# A nanobody at the helix and strand surface of HapK

The target is the bacterial REDY-like protein HapK: MPKEIILYNLKDAVTDEEYQRYCADKKGPLIKSLPSCNDFTLVRITGSQKGEIPYAYVGIVDVTSIEDWKRDASSEPFQGFLKEWIPMVKDFHILMGSEVYGR

The starting binder is this nanobody: QVQLQESGGGLVQAGGSLRLSCAASGRTSSIEAIGWFRQAPGKEREFVATVFILLDIKVYADFVKGRFTLSRDNAKNMVYLQMNSLKPEDTAVYYCGANGPGGNLLSAEEYDYWGQGTQVTVSS

Predicted complex (target, then binder):
Amino acid sequence: MPKEIILYNLKDAVTDEEYQRYCADKKGPLIKSLPSCNDFTLVRITGSQKGEIPYAYVGIVDVTSIEDWKRDASSEPFQGFLKEWIPMVKDFHILMGSEVYGR
Amino acid sequence: QVQLQESGGGLVQAGGSLRLSCAASGRTSSIEAIGWFRQAPGKEREFVATVFILLDIKVYADFVKGRFTLSRDNAKNMVYLQMNSLKPEDTAVYYCGANGPGGNLLSAEEYDYWGQGTQVTVSS
């Protein structure tokens, strides 16, 4: 099962409270509505063994296929999401992976 | 190093169309996004559109309103901006930029490499 993984931080002016409200109201519902989305998990990192937390957030989307995801990512609703989301975040890395072990 | 070369600008009447090209060469495997920006005299570079290379995800500025479309030719390392229904306010120098990892790809300061620009002039 392919996964899209996004690691990122918030811009300094964006609080966790504001961002998590946005995620509950906008980001979460938008991503879960996409036909290619089998599941979406968003994690706020709260601790690090090294002490430093390099990325505050991890988003994981289980996708039906890369091709299906690219189609959904070109949609007008996704465009609207990106224009809102990109200005709120920094240091993001977009990763693709395959599930090796899961439920 | 990445080298970028824009082409396709010119003079066109309002309502007309132009196709801009951005040719990328050099160490292109390190590019995460290629974006188009524009700059009118006395203004800062304004975001137009960008494509995230890995997933081919495209983002357009609100003023585009479906008039401009990004496309790519991976075999030629080309990114195109098809500009339709052009208006006099679209008159500007159009630049393509490329970035390394991360950042706000709607902001010109997040792009590491730039072409020399191509002039688009839309007459009424």

The site spans the target's helical residues A73, Q79, L82, K83, I86 and P87, strand residues E4, I94 and M96, and nearby loops. The binder reaches it mainly through CDR2 and CDR3. Numbering is sequential along each chain rather than by an antibody scheme, and mutations are always in the binder. Structures and binding changes alike are a computer model's estimates, not measurements.

## The CDR2 and CDR3 contacts

Would A to E at position 33, F to L at 52 and G to A at 100 change binding? Only F52, in CDR2, has steady contacts, with target I86 and F92. Yes, predicted binding is stronger, and this variant becomes the current lead. L52 just grazes target F92 and I94, the other two make no lasting contact, and binder V59 and Y60 let go of target K83. These contacts do not explain the gain.

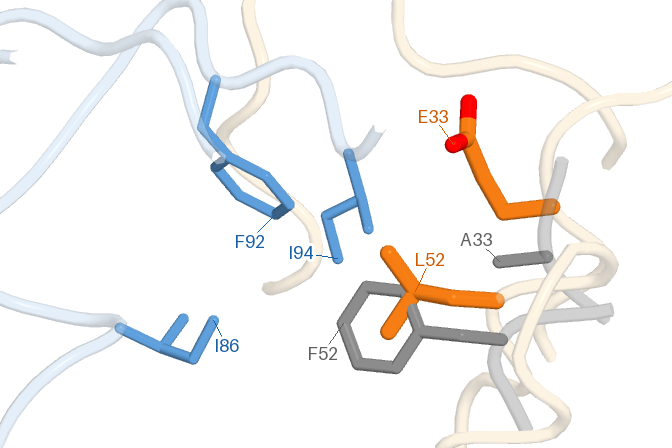
F to L at 52 and A to E at 33 with target I86, F92 and I94, showing old side chains in gray, new ones in orange and target residues in blue. In every panel, a dashed line is a polar contact in that particular model; the discussion ignores those that don't recur across predictions.

How is affinity affected by I to G at position 57, P to K at 101, G to H at 102 and N to W at 104? I57 rests against target A73, P101 and N104 brush target D91 and K11 respectively, and G102 hydrogen-bonds to D91, backbone to backbone. Predicted affinity falls sharply. The model cannot place this variant reliably, so the cause is unclear.

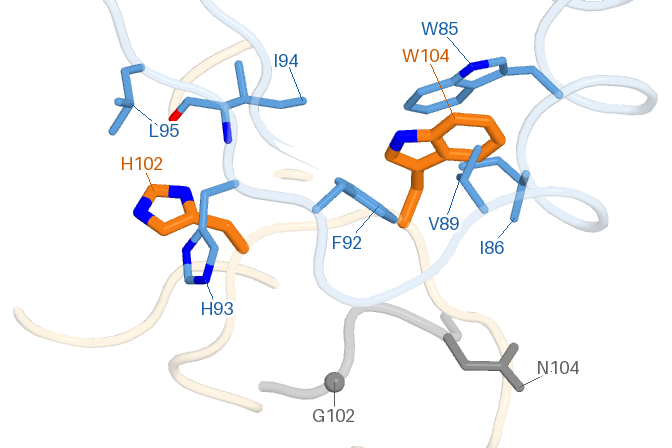
G to H at 102 and N to W at 104, laid onto the lead's pose near target W85, I86 and F92.

Does a variant with L to M at position 55 and G to L at 102 outperform the current lead? L55 lies against target E4, W69, I94 and M96, while G102 bonds to target D91. No, it is predicted to underperform. Its placement is uncertain, but glycine permits backbone shapes that leucine resists, which may matter here.

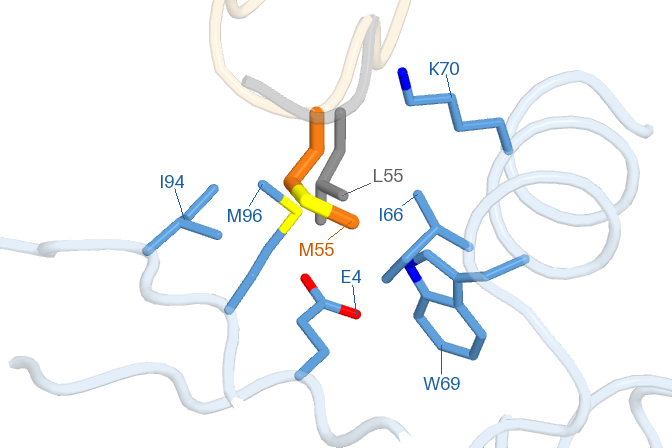
L to M at 55 with target E4, W69, I94 and M96.

## The edges of the site

True or false: N to D at position 104, where the asparagine only brushes target K11, loosens binding? False; predicted binding is tighter, and the variant becomes the current lead. D104 forms a salt bridge with K11, although binder D62 loses its own with target K83. Aspartate adds negative charge with almost no change in size, which probably suits the neighboring lysine.

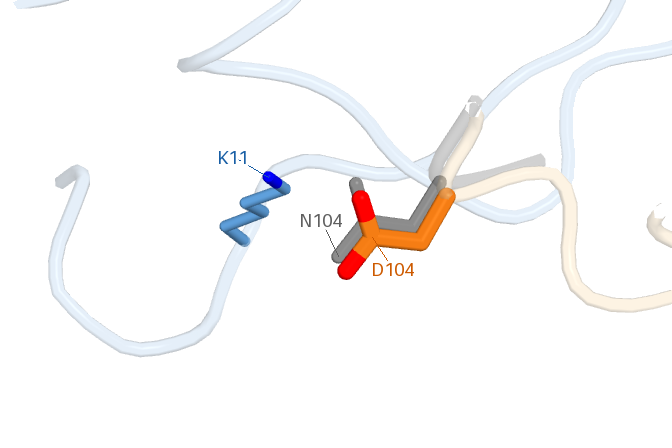
N to D at 104 with target K11.

What is the verdict on I to T at position 53 with Y to W at 111, where neither original residue holds the target? Favorable: predicted binding improves, and both mutations are carried forward. The new residues make no steady contact either, so any effect on the loops is presumably indirect.

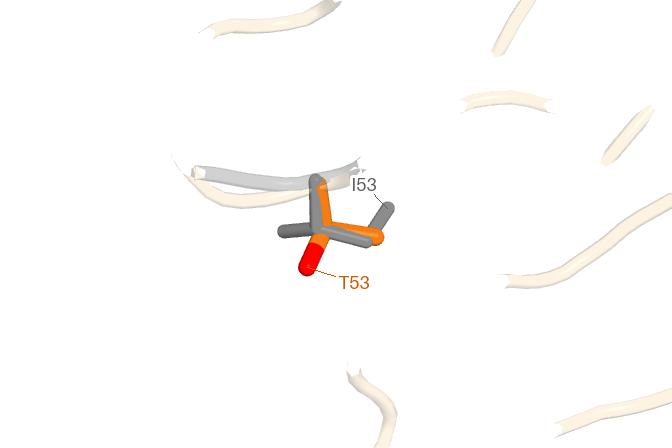
I to T at 53, with no target residue close enough to draw.

## The strand and the neighboring helices

Would K to R at position 58, G to R at 102 and L to P at 105 alter binding? K58 has a backbone hydrogen bond to target Q79, G102 has one to D91, and L105 nestles against target I86 and F92. Yes, predicted binding is far weaker. R58 keeps its bond, but R102 only skims D91 and P105 retains just F92. Losing both a hydrogen bond and hydrophobic contact in CDR3 is the likely cost.

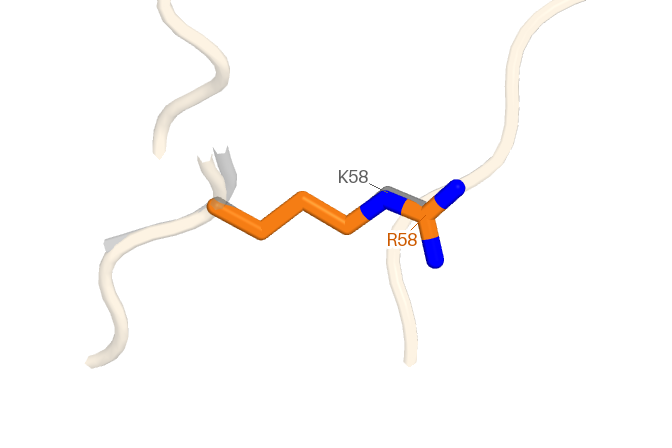
K to R at 58, with no target residue close enough to draw.

What happens to affinity with L to F at position 55, P to H at 101, G to Y at 102 and L to I at 105? L55 touches target E4 and M96, P101 is free, G102 bonds to target D91, and L105 meets target I86 and F92. Predicted affinity decreases. Yet F55 adds target I66, W69, I94 and L95, Y102 lies along target D91 to H93, and I105 keeps both partners. H101 stays free, and binder G103 takes over the D91 bond. Broader contact need not mean better fit.

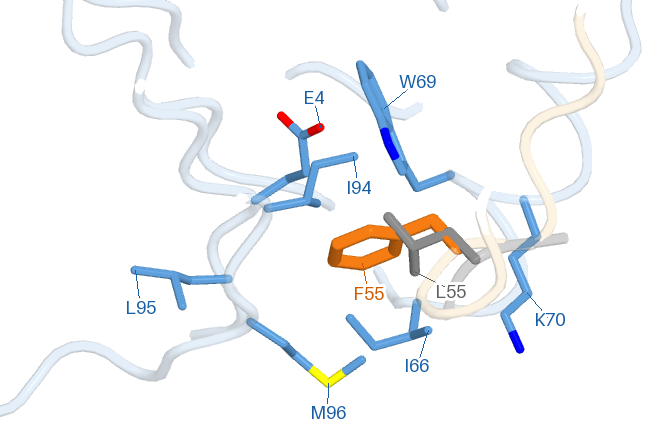
L to F at 55 with target E4, I66, W69, I94 and M96.

Does N in place of L at position 54, which lies on target strand residues I94, L95 and M96, outperform the current lead? No, it is predicted to do far worse. N54 has no lasting contact, and the bonds to target D91 and K11 disappear as binder V59 and Y60 gain helix contacts. Leucine's hydrophobic side chain probably anchors the binder in a way that a polar amide cannot.

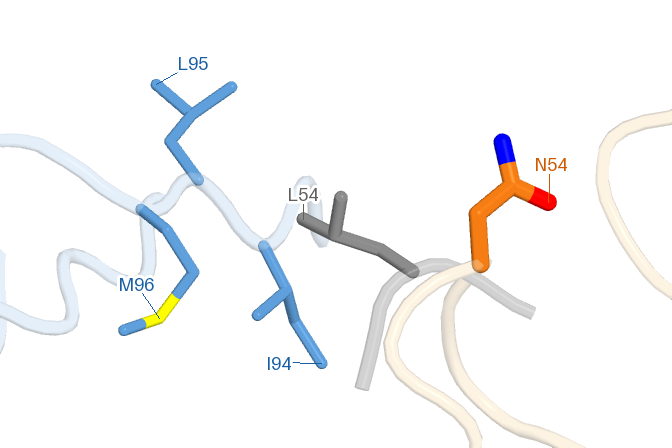
L to N at 54 with target I94, L95 and M96.

True or false: I to L at position 57, K to Q at 58 and D to N at 104 loosen binding? I57 skims target A73, F78, L82 and I94, K58 bonds to target Q79, and D104 pairs with target K11. True; predicted binding is much looser. L57 settles against A73, but Q58 and N104 keep only glancing contacts. The lost hydrogen bond and salt bridge may both contribute.

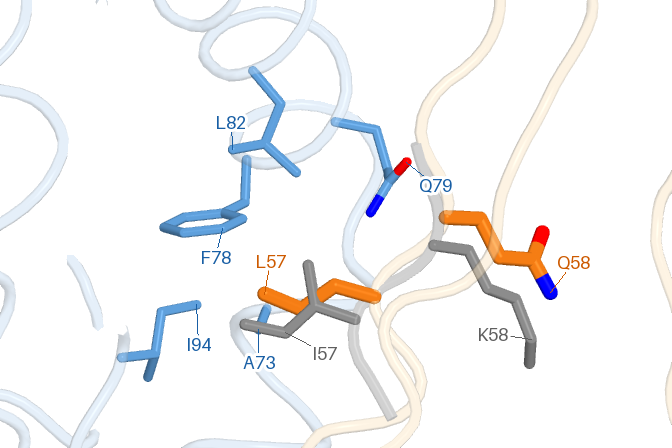
I to L at 57 and K to Q at 58 with target A73, F78, Q79 and L82.

## The loops around target F92

What is the verdict on S to N at position 107, a CDR3 residue with no steady hold on the target? Neutral: predicted binding is about the same, and the current lead stays. N107 also makes no lasting contact, which may be why this polar swap is tolerated.

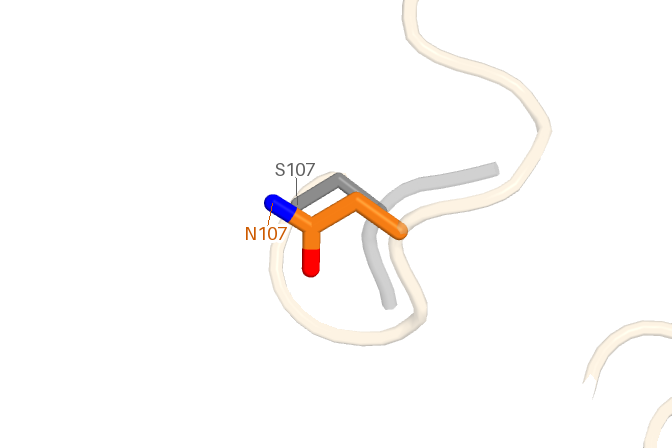
S to N at 107, with no target residue close enough to draw.

Would L to P at position 54, I to S at 57, G to S at 102 and D to N at 104 make a difference? On the target, L54 covers I94 to M96, I57 skims A73 and its neighbors, G102 bonds to D91, and D104 pairs with K11. Yes, predicted binding is far weaker. P54 keeps I94 and M96 and S57 meets A73, but the bonds to D91, K11 and Q79 all vanish. Added hydrophobic contacts elsewhere in CDR2 apparently cannot compensate.

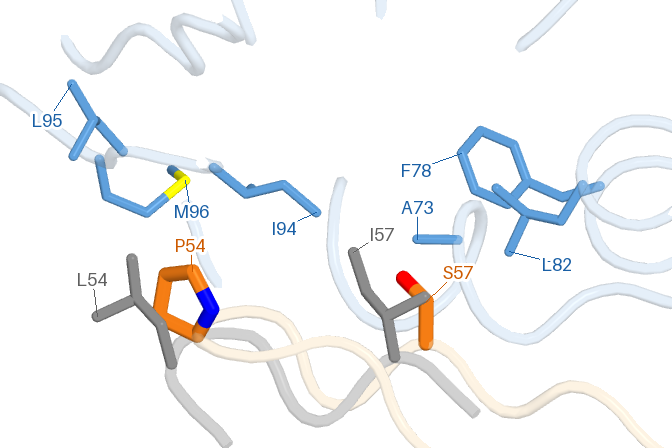
L to P at 54 and I to S at 57 with target A73, F78, I94 and M96.

How does affinity respond to L to I at position 52, G to S at 102, D to Y at 104 and L to V at 105? L52 touches target F92, L105 touches target I86 and F92, and G102 and D104 hold target D91 and K11. Predicted affinity drops steeply. No dependable arrangement emerges, though tyrosine cannot supply the charge that pairs with K11.

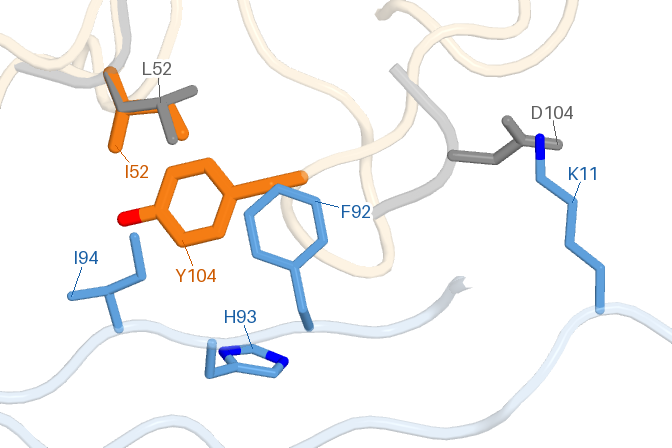
D to Y at 104 and L to I at 52, laid onto the lead's pose near target K11, F92 and I94.

Does a variant with I to L at position 31, S to N at 107 and E to D at 110, all without steady target contact, outperform the current lead? No, they are predicted to perform alike, and the lead stays. These conservative replacements in CDR1 and CDR3 form no lasting contacts either.

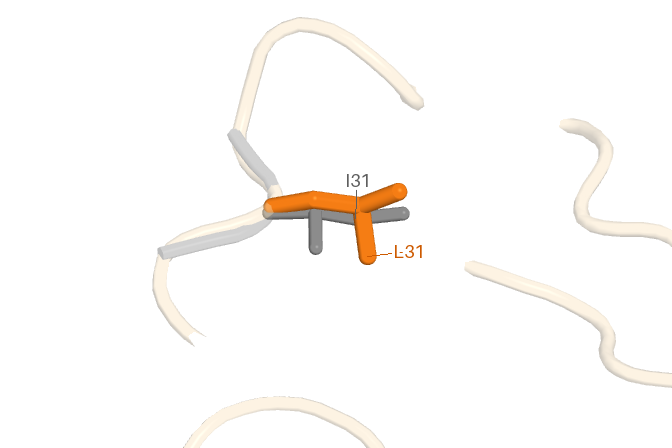
I to L at 31, with no target residue close enough to draw.

True or false: L to Y at position 52, where leucine rests against target F92, weakens binding? True; it is predicted to be much weaker. Y52 reaches both F92 and I94, so lost contact is not the explanation. Its bulk or its polar hydroxyl may sit poorly on this hydrophobic patch.

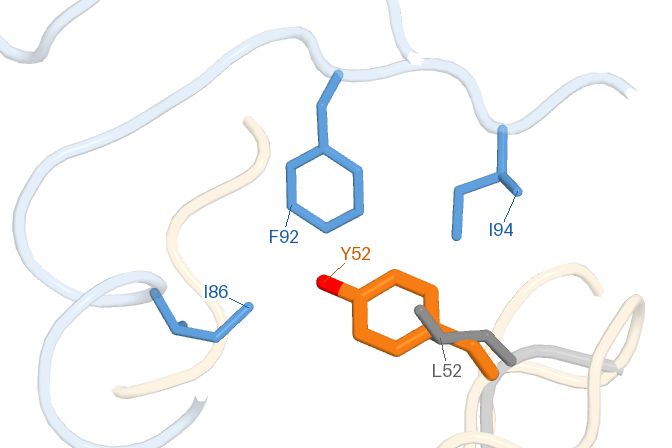
L to Y at 52 with target I86, F92 and I94.

## CDR3 and the helix at target I86

What is the verdict on V to M at position 59, G to Y at 102, L to A at 105 and L to T at 106? V59 and both leucines gather around target I86, L105 and L106 also reach target F92 and P87 respectively, and G102 bonds to target D91. Strongly unfavorable, with much weaker predicted binding. The model finds no trustworthy placement, but shrinking both leucines plausibly strips away hydrophobic contact.

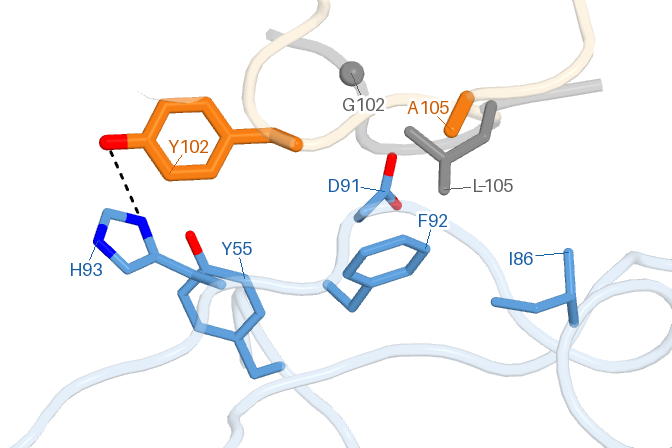
G to Y at 102 and L to A at 105 with target I86, D91, F92 and H93.

Would S to D at position 30, D to N at 104 and L to F at 106 change binding? S30 is free, D104 pairs with target K11, and L106 leans on target I86 and P87. Yes, predicted binding is weaker. D30 stays free and F106 keeps both partners, while N104 touches K11 without a salt bridge. The missing charge is a likely contributor, given the earlier single mutation there.

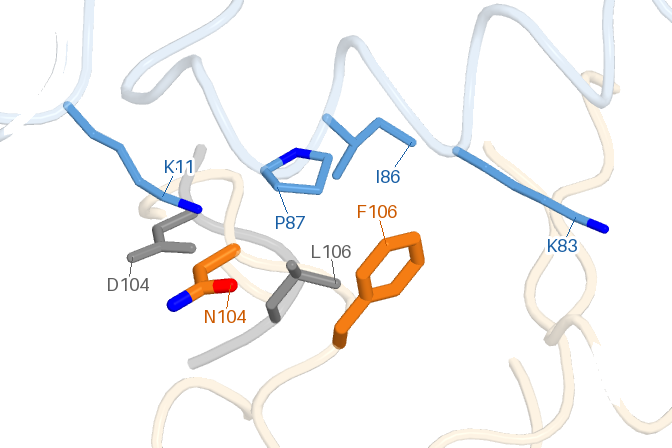
L to F at 106 and D to N at 104 with target K11, I86 and P87.

What do L to V at position 55, G to L at 103 and L to Y at 106 do to affinity? On the target, L55 meets E4 and M96, G103 skims K90 to F92, and L106 covers I86 and P87. Predicted affinity decreases greatly. V55 trades E4 for I94, L103 presses against F92, and Y106 loses P87. A side chain at 103 may crowd the close approach of the two backbones.

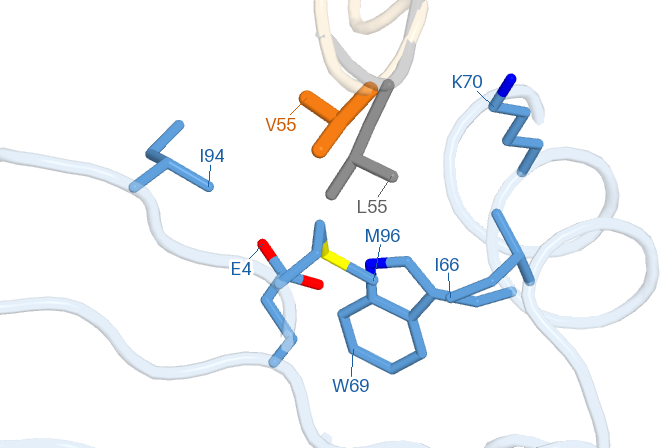
L to V at 55 with target E4, W69, I94 and M96.

Does a variant with P to R at position 101, S to N at 107, E to D at 109 and E to D at 110 outperform the current lead? None of these CDR3 residues has a steady target contact. Yes, it is predicted to bind far better, and it becomes the lead. The replacements make no lasting contact, but the backbone bond to target D91 moves from binder G102 to G103. The loop may settle differently, although that shift also appears in a weaker variant, and no single mutation can be credited.

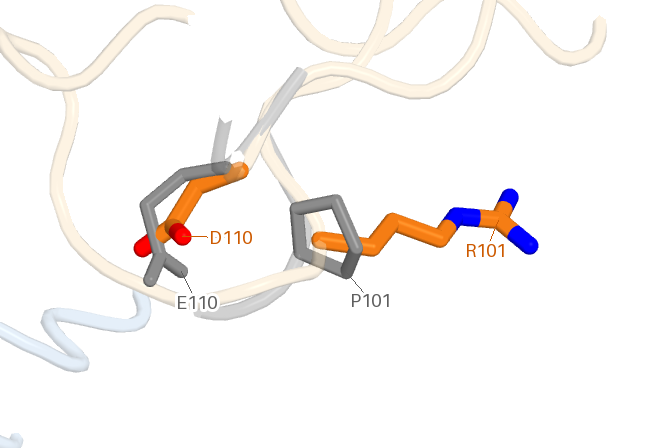
P to R at 101 and E to D at 110, with no target residue close enough to draw.

## The whole interface

That last variant is the overall best, confidently modelled and predicted to bind far better than the starting nanobody: QVQLQESGGGLVQAGGSLRLSCAASGRTSSIEEIGWFRQAPGKEREFVATVLTLLDIKVYADFVKGRFTLSRDNAKNMVYLQMNSLKPEDTAVYYCGANARGGDLLNADDWDYWGQGTQVTVSS

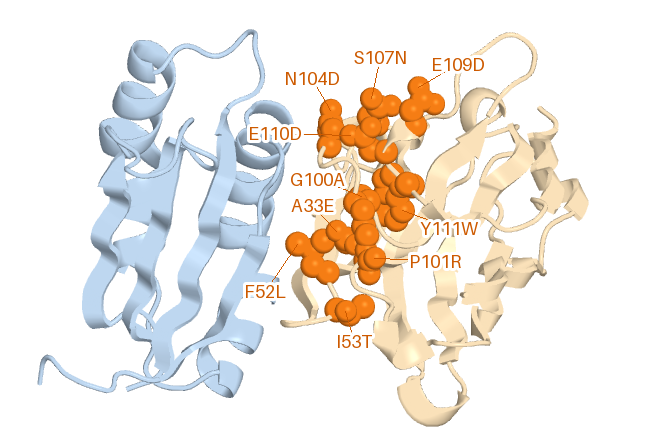
The final complex, with the target pale blue, the binder pale orange and side chains that differ from the start as orange spheres.

The predictions favor a binder that covers HapK's hydrophobic surface with medium-sized aliphatic side chains. Binder L54 and L55 lie on the target strand around M96, L52 and L105 meet target F92, and V59, L105 and L106 surround target I86. Around them, binder D104 supplies a negative charge for target K11, while the backbones of K58 and G103 bond to target Q79 and D91. Glycines at 102 and 103 seem worth keeping: every variant replacing either has weaker predicted binding, though always alongside other mutations.

The clearest things to avoid, by these predictions, are asparagine at 54, tyrosine at 52 and loss of the charge at 104. Larger side chains that merely add contacts are not reliably rewarded, while loop positions without direct contact remain worth varying.